The target is a YtkA-like domain-containing protein from Bacillales.

Target sequence: MDKKKWVIPFLFLVSLLAGCSSSEEEFIFPEAAFTMSSDIVKVDEPLTLEVKVTAAEKEVNDADVSFEYWLEEKADEEHTKIPAENAGKGTYTGEISLSEPGVYSVYFHADALDMHLMDKYQFTVTE

Starting minibinder sequence: SRELQREIPIAYRRVYREFKRAMDELGRRLEGSSREARRLYREFKRERARGIYGYFKELYEAAAQ

This is the structural model for those sequences.
Amino acid sequence: MDKKKWVIPFLFLVSLLAGCSSSEEEFIFPEAAFTMSSDIVKVDEPLTLEVKVTAAEKEVNDADVSFEYWLEEKADEEHTKIPAENAGKGTYTGEISLSEPGVYSVYFHADALDMHLMDKYQFTVTE
Amino acid sequence: SRELQREIPIAYRRVYREFKRAMDELGRRLEGSSREARRLYREFKRERARGIYGYFKELYEAAAQ
């Protein structure tokens, strides 16, 4: 086997490895848009949570998304955390139904492009 | 500017990585501490992580103009 034949493929492979470290993703700040079906629901009425994750205006379908929520009167207790369902098209959803009325807070947590995106919102559960 | 805007995600990842490393170390040192201390630690960690993200997001958006 010609040694020049082996050297060329090897140098090409090494070049690809060196080039892989300059991903355009490192220059992109992903975005997360949070919505709720309502900011007021009744006891035992379902509330839908949604996060849409994009990067450079393109949908991100491999984000790790979860919701963390708690009743504000009991904020010093353990918070409830649920994973989001991947609904496709950059959309991640959760559904919660709560039996205790009051003011609640919710974080979304989204890991995308090696960034941790998060923010806090509030909703009310009424009798 | 576009050049500044491209630097901001890089800076965010570095800052968040260092923050997480420091908080993880503190969390280990607080094992066996009081329930109050661990609760305050968790709250501080969550609020600071949100603050870091929010601040860098604002910088990124401002740099786009």

All structures here are predicted, and every binding outcome is computed from them rather than measured.

## Round 1

Problem: How does R50K, in the binder's second helix, affect the complex?

Solution: It is predicted to stabilize it. Arg50 lies against target Tyr107, Met118, Asp119 and Lys120, whereas lysine keeps only the Met118 contact and the salt bridge to Asp119. Binder Lys57 gains a bridge to target Glu31 while binder Glu47 loses one to Lys120, so the benefit may lie in wider readjustment. This variant becomes the parent, the best design so far.

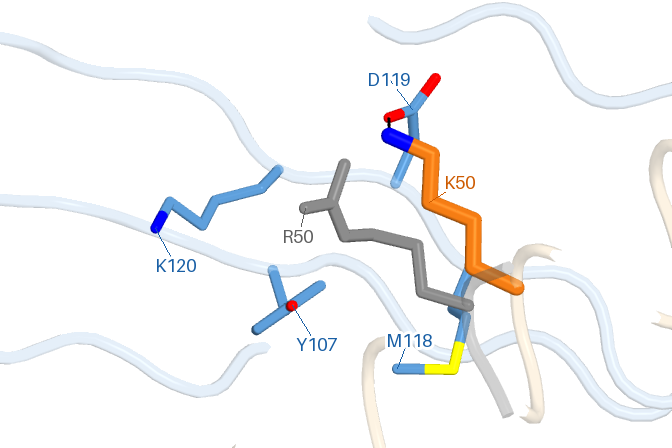
R50K beside target Tyr107, Met118, Asp119 and Lys120, with the old side chain gray, the new one orange and target residues blue. These views use one predicted model apiece and draw its polar contacts as dashes; some don't hold up in repeat predictions, and the text doesn't count them.

## Round 2

Problem: What follows from P9V in the first helix?

Solution: The model predicts a destabilized complex. Pro9 nestles against target Phe27, Ile28 and Phe29. Valine keeps Phe27 and reaches Met115 but leaves the other two, and binder Ile8 also loses Phe29. Thinner coverage of this hydrophobic patch may be costly in this parent, which keeps proline.

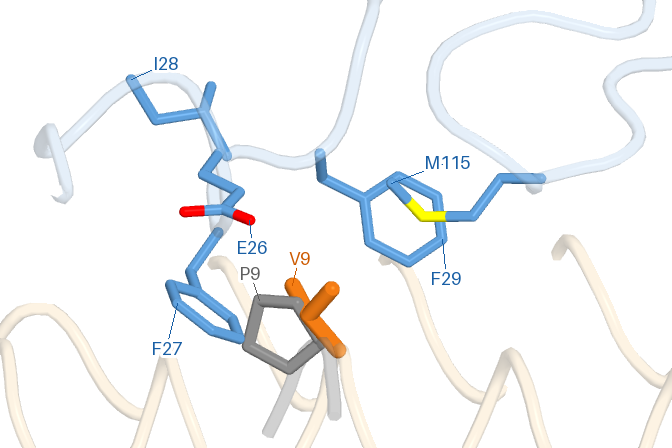
P9V near target Phe27, Ile28, Phe29 and Met115.

## Round 3

Problem: What does Y16L do in the first helix?

Solution: It is predicted to destabilize the complex severely. Tyr16 rests against target His116, and with leucine the binder cannot be placed reliably. A flat aromatic ring probably suits the histidine better than a shorter, branched chain. Tyrosine stays.

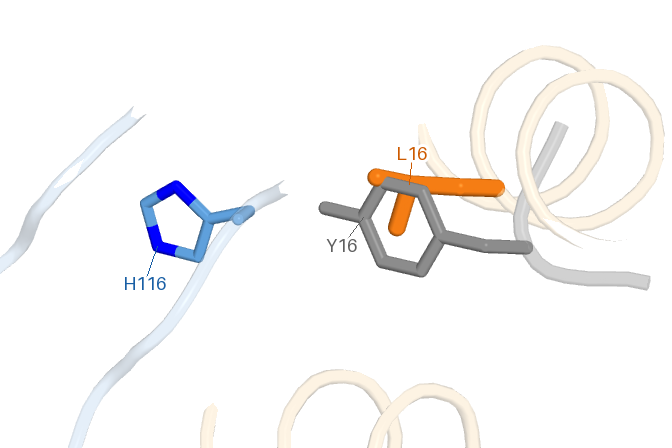
Y16L beside target His116.

## Round 4

Problem: How do R46N and A49Y act together in the second helix?

Solution: Predicted stability is essentially unchanged. Asn46 keeps target Tyr107 and Met118, giving up arginine's salt bridge to Glu68 but also its closeness to positively charged Lys81. Ala49 only grazes target Met118, while tyrosine covers it and His116. Gains and losses may cancel, and neither substitution is kept.

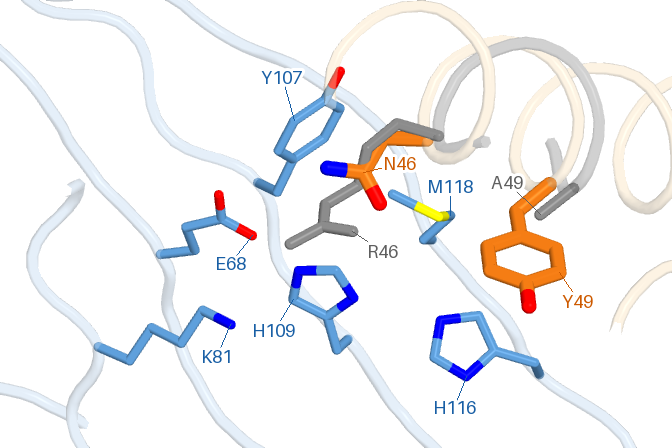
R46N and A49Y among target Glu68, Lys81, Tyr107, His116 and Met118.

## Round 5

Problem: What is the effect of I10L in the first helix?

Solution: Destabilization is predicted. Both isomers touch target Glu26 and Phe27, and binder Arg39 even gains a salt bridge to target Asp76, so the contacts do not explain the result. The parent stands.

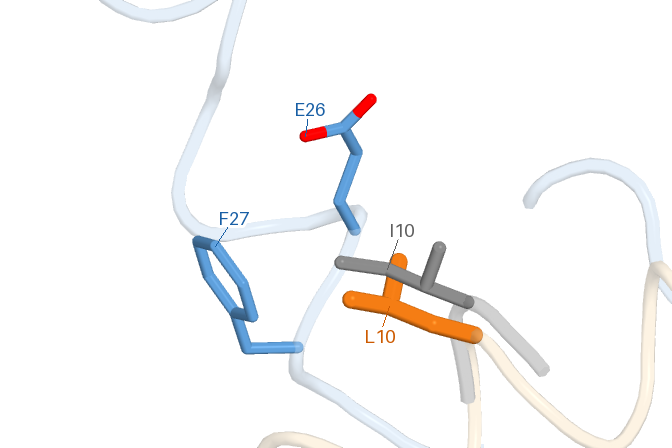
I10L beside target Glu26 and Phe27.

## Round 6

Problem: What happens when the second helix takes R46L and G54R?

Solution: The pair is predicted to stabilize the complex strongly. Leu46 keeps contact with target Glu68, Tyr107 and Met118 and adds Trp70. Arginine's bridge to Glu68 goes, as does its proximity to Lys81, and a neutral hydrophobic chain plausibly suits this aromatic strand surface. Neither glycine nor arginine at binder position 54 contacts the target consistently here. The substitutions are not tested apart, so neither earns sole credit, and both enter the parent.

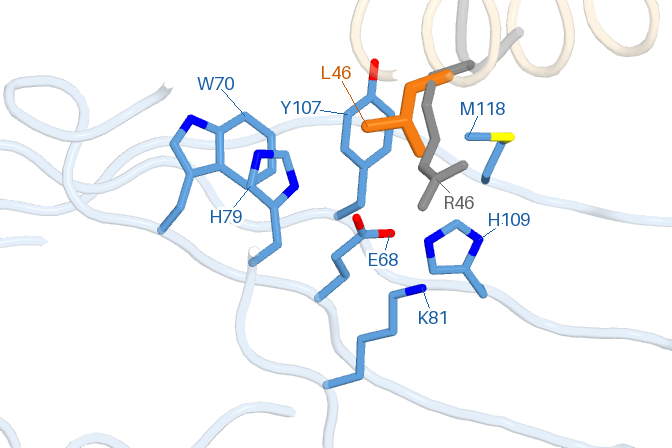
R46L among target Glu68, Trp70, Lys81, Tyr107 and Met118.

## Round 7

Problem: How does the complex respond to R13Q in the first helix?

Solution: It is predicted to be greatly destabilized. Arg13 hydrogen-bonds to the backbone of target Glu25, Glu26 and Leu113 and leans on Asp114 and Met115. The glutamine variant has no dependable modelled position. Shorter and uncharged, glutamine probably cannot tie these segments together, and arginine remains.

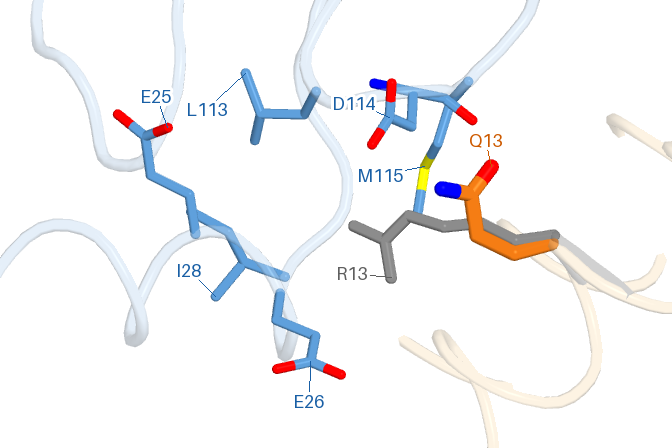
R13Q laid onto the parent's pose, near target Glu25, Glu26, Leu113 and Asp114.

## Round 8

Problem: What does R13F do at the same position?

Solution: Strong destabilization is predicted. Phenylalanine touches target Phe27, Asp114 and Met115, but its ring cannot make arginine's hydrogen bonds to the backbone. Binder Arg6 also loses its bridge to target Glu24. Bulk alone apparently cannot replace a long hydrogen-bond donor, so the parent is unchanged.

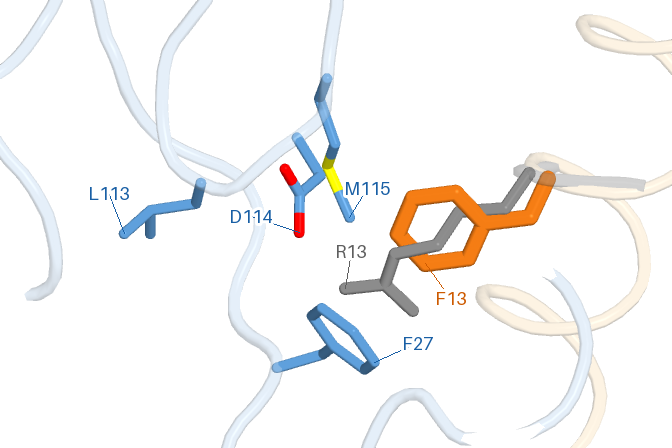
R13F near target Phe27, Asp114 and Met115, with the old binder laid onto the new pose.

## Round 9

Problem: What comes of I10V in the first helix?

Solution: The complex is predicted to be about as stable as before. The smaller valine lets go of target Glu26 but still meets Phe27, suggesting that the Glu26 contact contributes little. Isoleucine is retained.

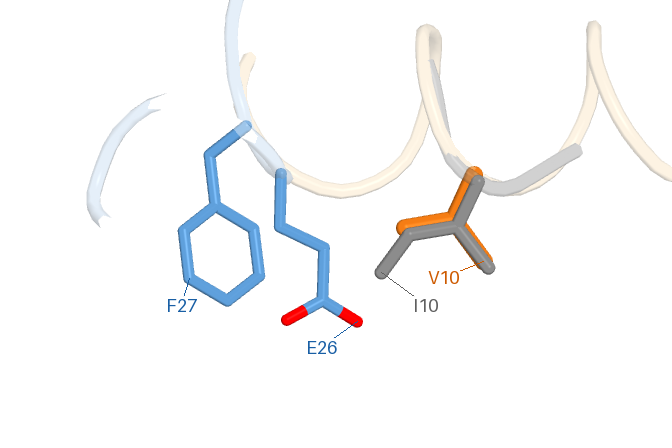
I10V beside target Glu26 and Phe27.

## Round 10

Problem: How does I10L fare in the current parent?

Solution: It has no clear effect on predicted stability. Leucine keeps target Phe27 and drops Glu26. Elsewhere, a new hydrogen bond from binder Tyr60 to the Phe27 backbone may offset losses along the first helix. The penalty of round 5 does not recur, but the substitution is not adopted.

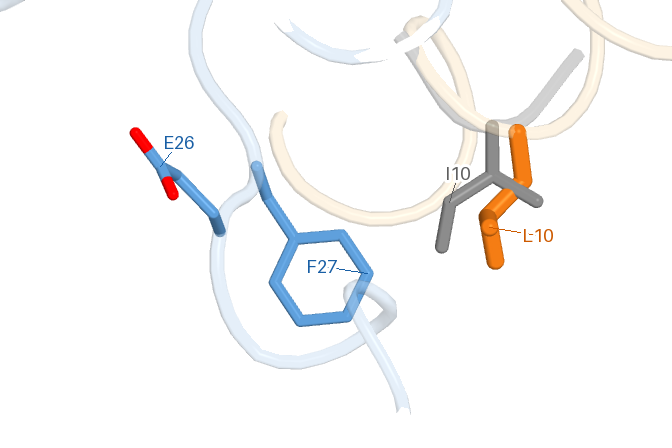
I10L in the current parent, beside target Glu26 and Phe27.

## Round 11

Problem: How does P9V fare in the current parent?

Solution: It is predicted to stabilize the complex substantially. Valine again holds target Phe27 and Met115 while releasing Ile28 and Phe29, and binder Arg35 gains contact with target Asp76. Valine restores the backbone hydrogen-bond donor that proline lacks, but that was equally true in round 2. The reversal suggests dependence on the intervening R46L and G54R, though the contacts do not show how. Val9 joins the parent.

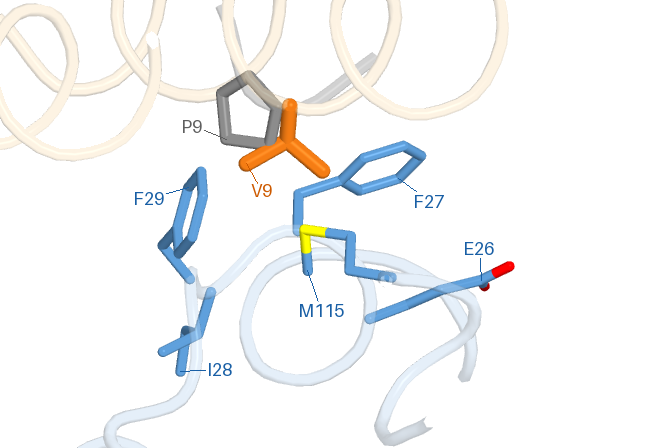
P9V in the current parent, near target Phe27, Ile28, Phe29 and Met115.

## Round 12

Problem: What does R2I do at the start of the first helix?

Solution: This substitution is predicted to destabilize the complex. Arg2 forms a salt bridge with target Glu24, whereas isoleucine finds no lasting partner. The acidic target helix seems to favor a positive charge here, and arginine stays.

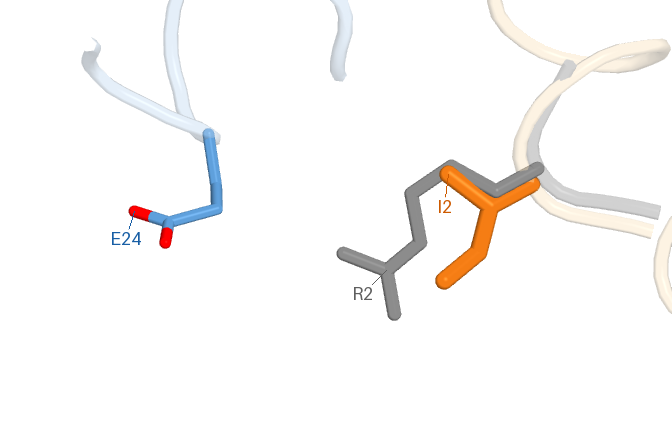
R2I beside target Glu24.

## Round 13

Problem: What results from Y12L in the first helix?

Solution: A large destabilization is predicted. Tyr12 lies against target Phe29 and Met115 and hydrogen-bonds to the His116 backbone. With leucine, no trustworthy arrangement of the complex emerges. Leucine is hydrophobic but lacks the ring and hydroxyl that probably anchor this spot. The parent keeps tyrosine.

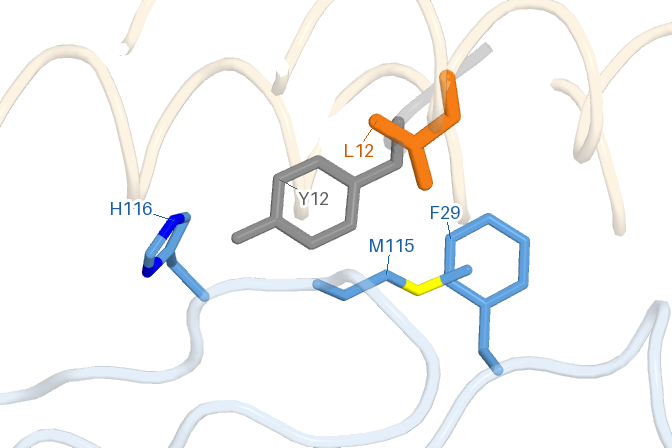
Y12L near target Phe29, Met115 and His116.

## Round 14

Problem: What about Y12G?

Solution: Glycine is predicted to destabilize the complex sharply, again leaving the binder's placement uncertain. It removes the side chain that meets target Phe29, Met115 and His116, and may also loosen the helix. Tyr12 remains.

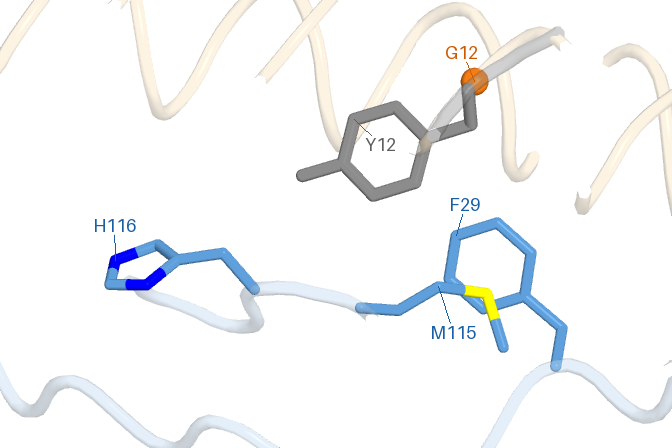
Y12G laid onto the parent's pose, near target Phe29, Met115 and His116.

## Round 15

Problem: How does K57V in the second helix change the complex?

Solution: The complex is predicted to be destabilized. Both residues touch target Phe29, so local contacts explain little. Losing a positive charge near target Glu31 may matter, as may valine's poorer fit to a helix. Lysine is kept.

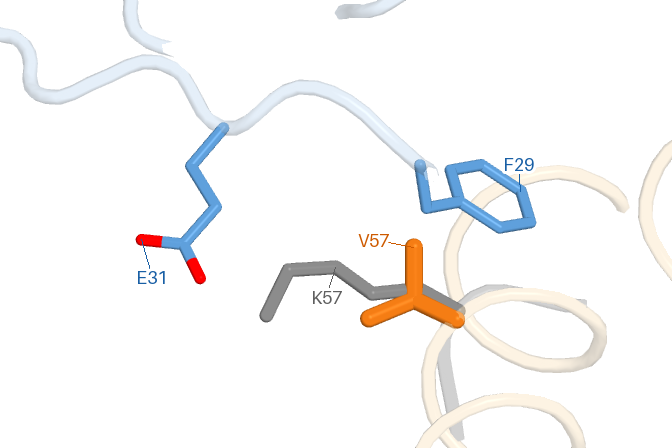
K57V near target Phe29 and Glu31.

## Round 16

Problem: What is the outcome of R42H in the second helix?

Solution: It is predicted to destabilize the complex markedly. Arg42 hydrogen-bonds to the backbone of target Ala75, Asp76 and Glu77, forms a salt bridge with Glu78 and rests on His79. Histidine merely brushes His79, probably lacking the reach and charge this acidic loop calls for. Arginine stays.

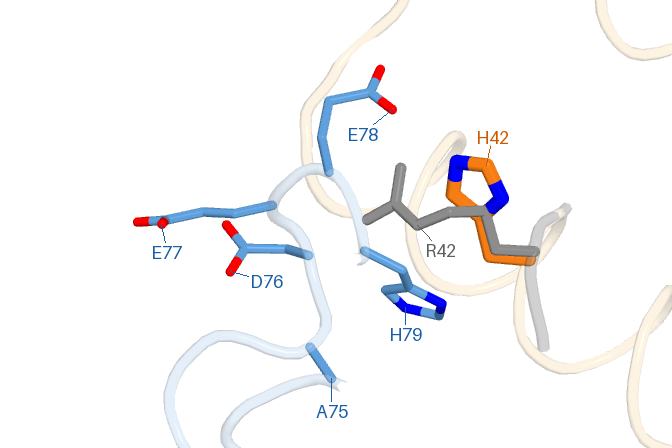
R42H beside the target loop from Ala75 to His79.

## Round 17

Problem: What does L46F do in the second helix?

Solution: Heavy destabilization is predicted. Leu46 sits against target Glu68, Trp70 and Tyr107. Phenylalanine keeps Tyr107 but shifts toward Met118, Asp119 and Lys120, while binder Arg42 loses its bonds to target Glu77 and Glu78. The larger ring may pull the helix off the acidic loop. Leucine is retained.

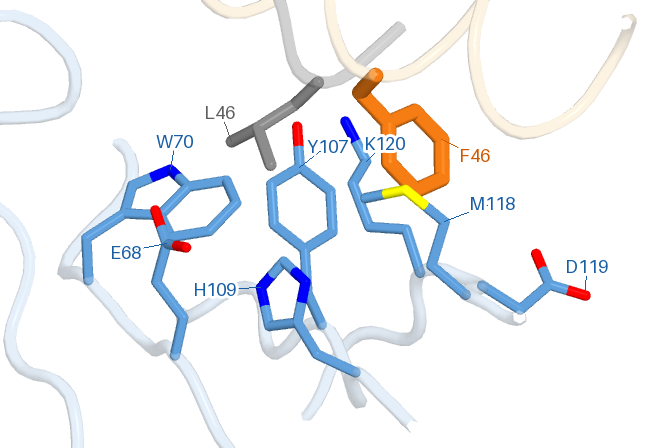
L46F among target Glu68, Trp70, Tyr107 and Met118.

## Round 18

Problem: What follows from I10R in the first helix?

Solution: Predicted stability hardly moves. Arginine touches target Phe27 just as isoleucine does and gains no salt bridge. The position appears tolerant of charge, and the parent stands.

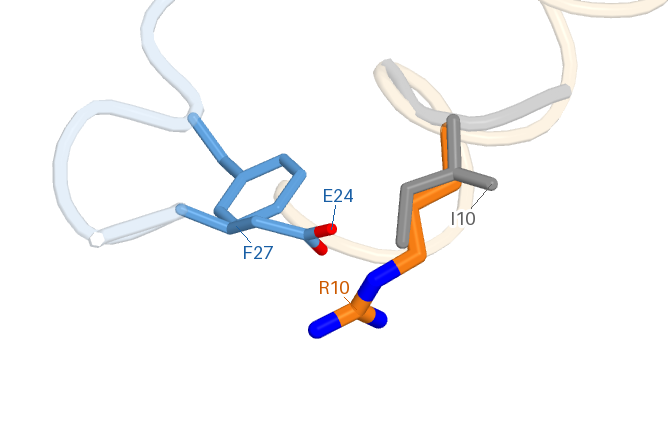
I10R near target Glu24 and Phe27.

## Round 19

Problem: How do L46Y and K50R act together in the second helix?

Solution: They are predicted to destabilize the complex greatly. Tyr46 hydrogen-bonds to target Glu68 but loses Trp70. Arg50 forms a bridge to target Asp119 but gives up lysine's contacts with Tyr107 and Met118. Binder Arg42 again loses target Glu78, which echoes round 17 and hints at a problem with rings at position 46, though the two effects cannot be separated. Neither is kept.

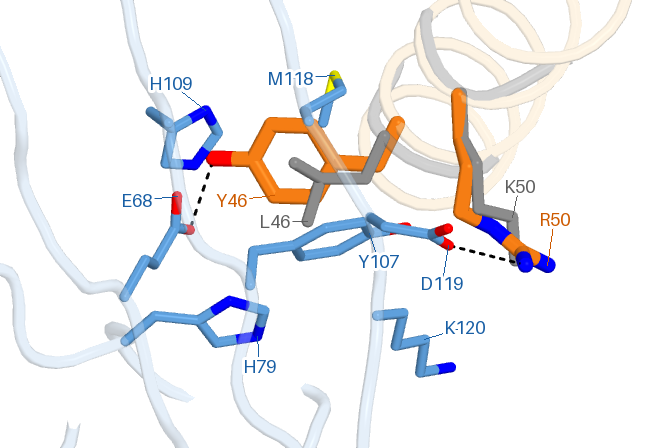
L46Y and K50R among target Glu68, Tyr107, Met118 and Asp119.

## The resulting design

The best design carries P9V, R46L, K50 in place of arginine (R50K) and G54R, and is predicted to form a much more stable complex than the starting binder.

Final sequence: SRELQREIVIAYRRVYREFKRAMDELGRRLEGSSREARRLYREFKLERAKGIYRYFKELYEAAAQ

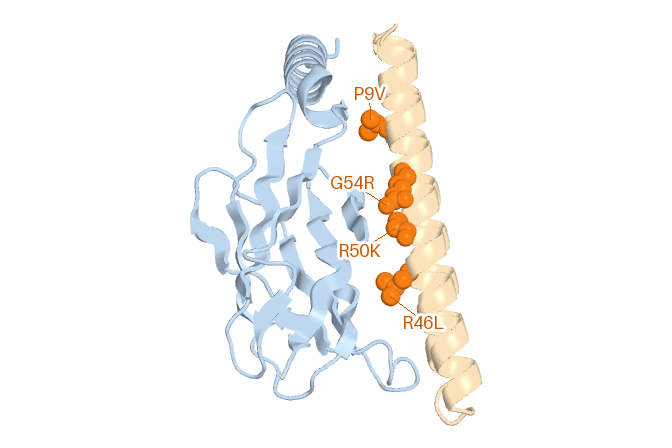
The whole final complex, with the target pale blue, the binder pale orange and side chains that differ from the start as orange spheres.

## What the target wants

On the binder's first helix, the predictions favor Tyr12 against target Phe29, Met115 and His116, Tyr16 against His116, and Arg13 bonding to the target backbone. Arg2 suits target Glu24. Position 10 is fairly permissive, while Val9 helps only in the parent carrying Leu46 and Arg54.

On the second helix, they favor Arg42 at the target's acidic loop and a medium-sized hydrophobic residue, Leu46, against target Trp70 and Tyr107. Lysine is preferred to arginine at position 50 and to valine at 57. Arg54, never tested alone, pairs with target Asp119 in the final model.

The predictions argue against shrinking Tyr12 or Tyr16, removing the reach and charge of Arg13 or Arg42, and placing an aromatic ring at position 46.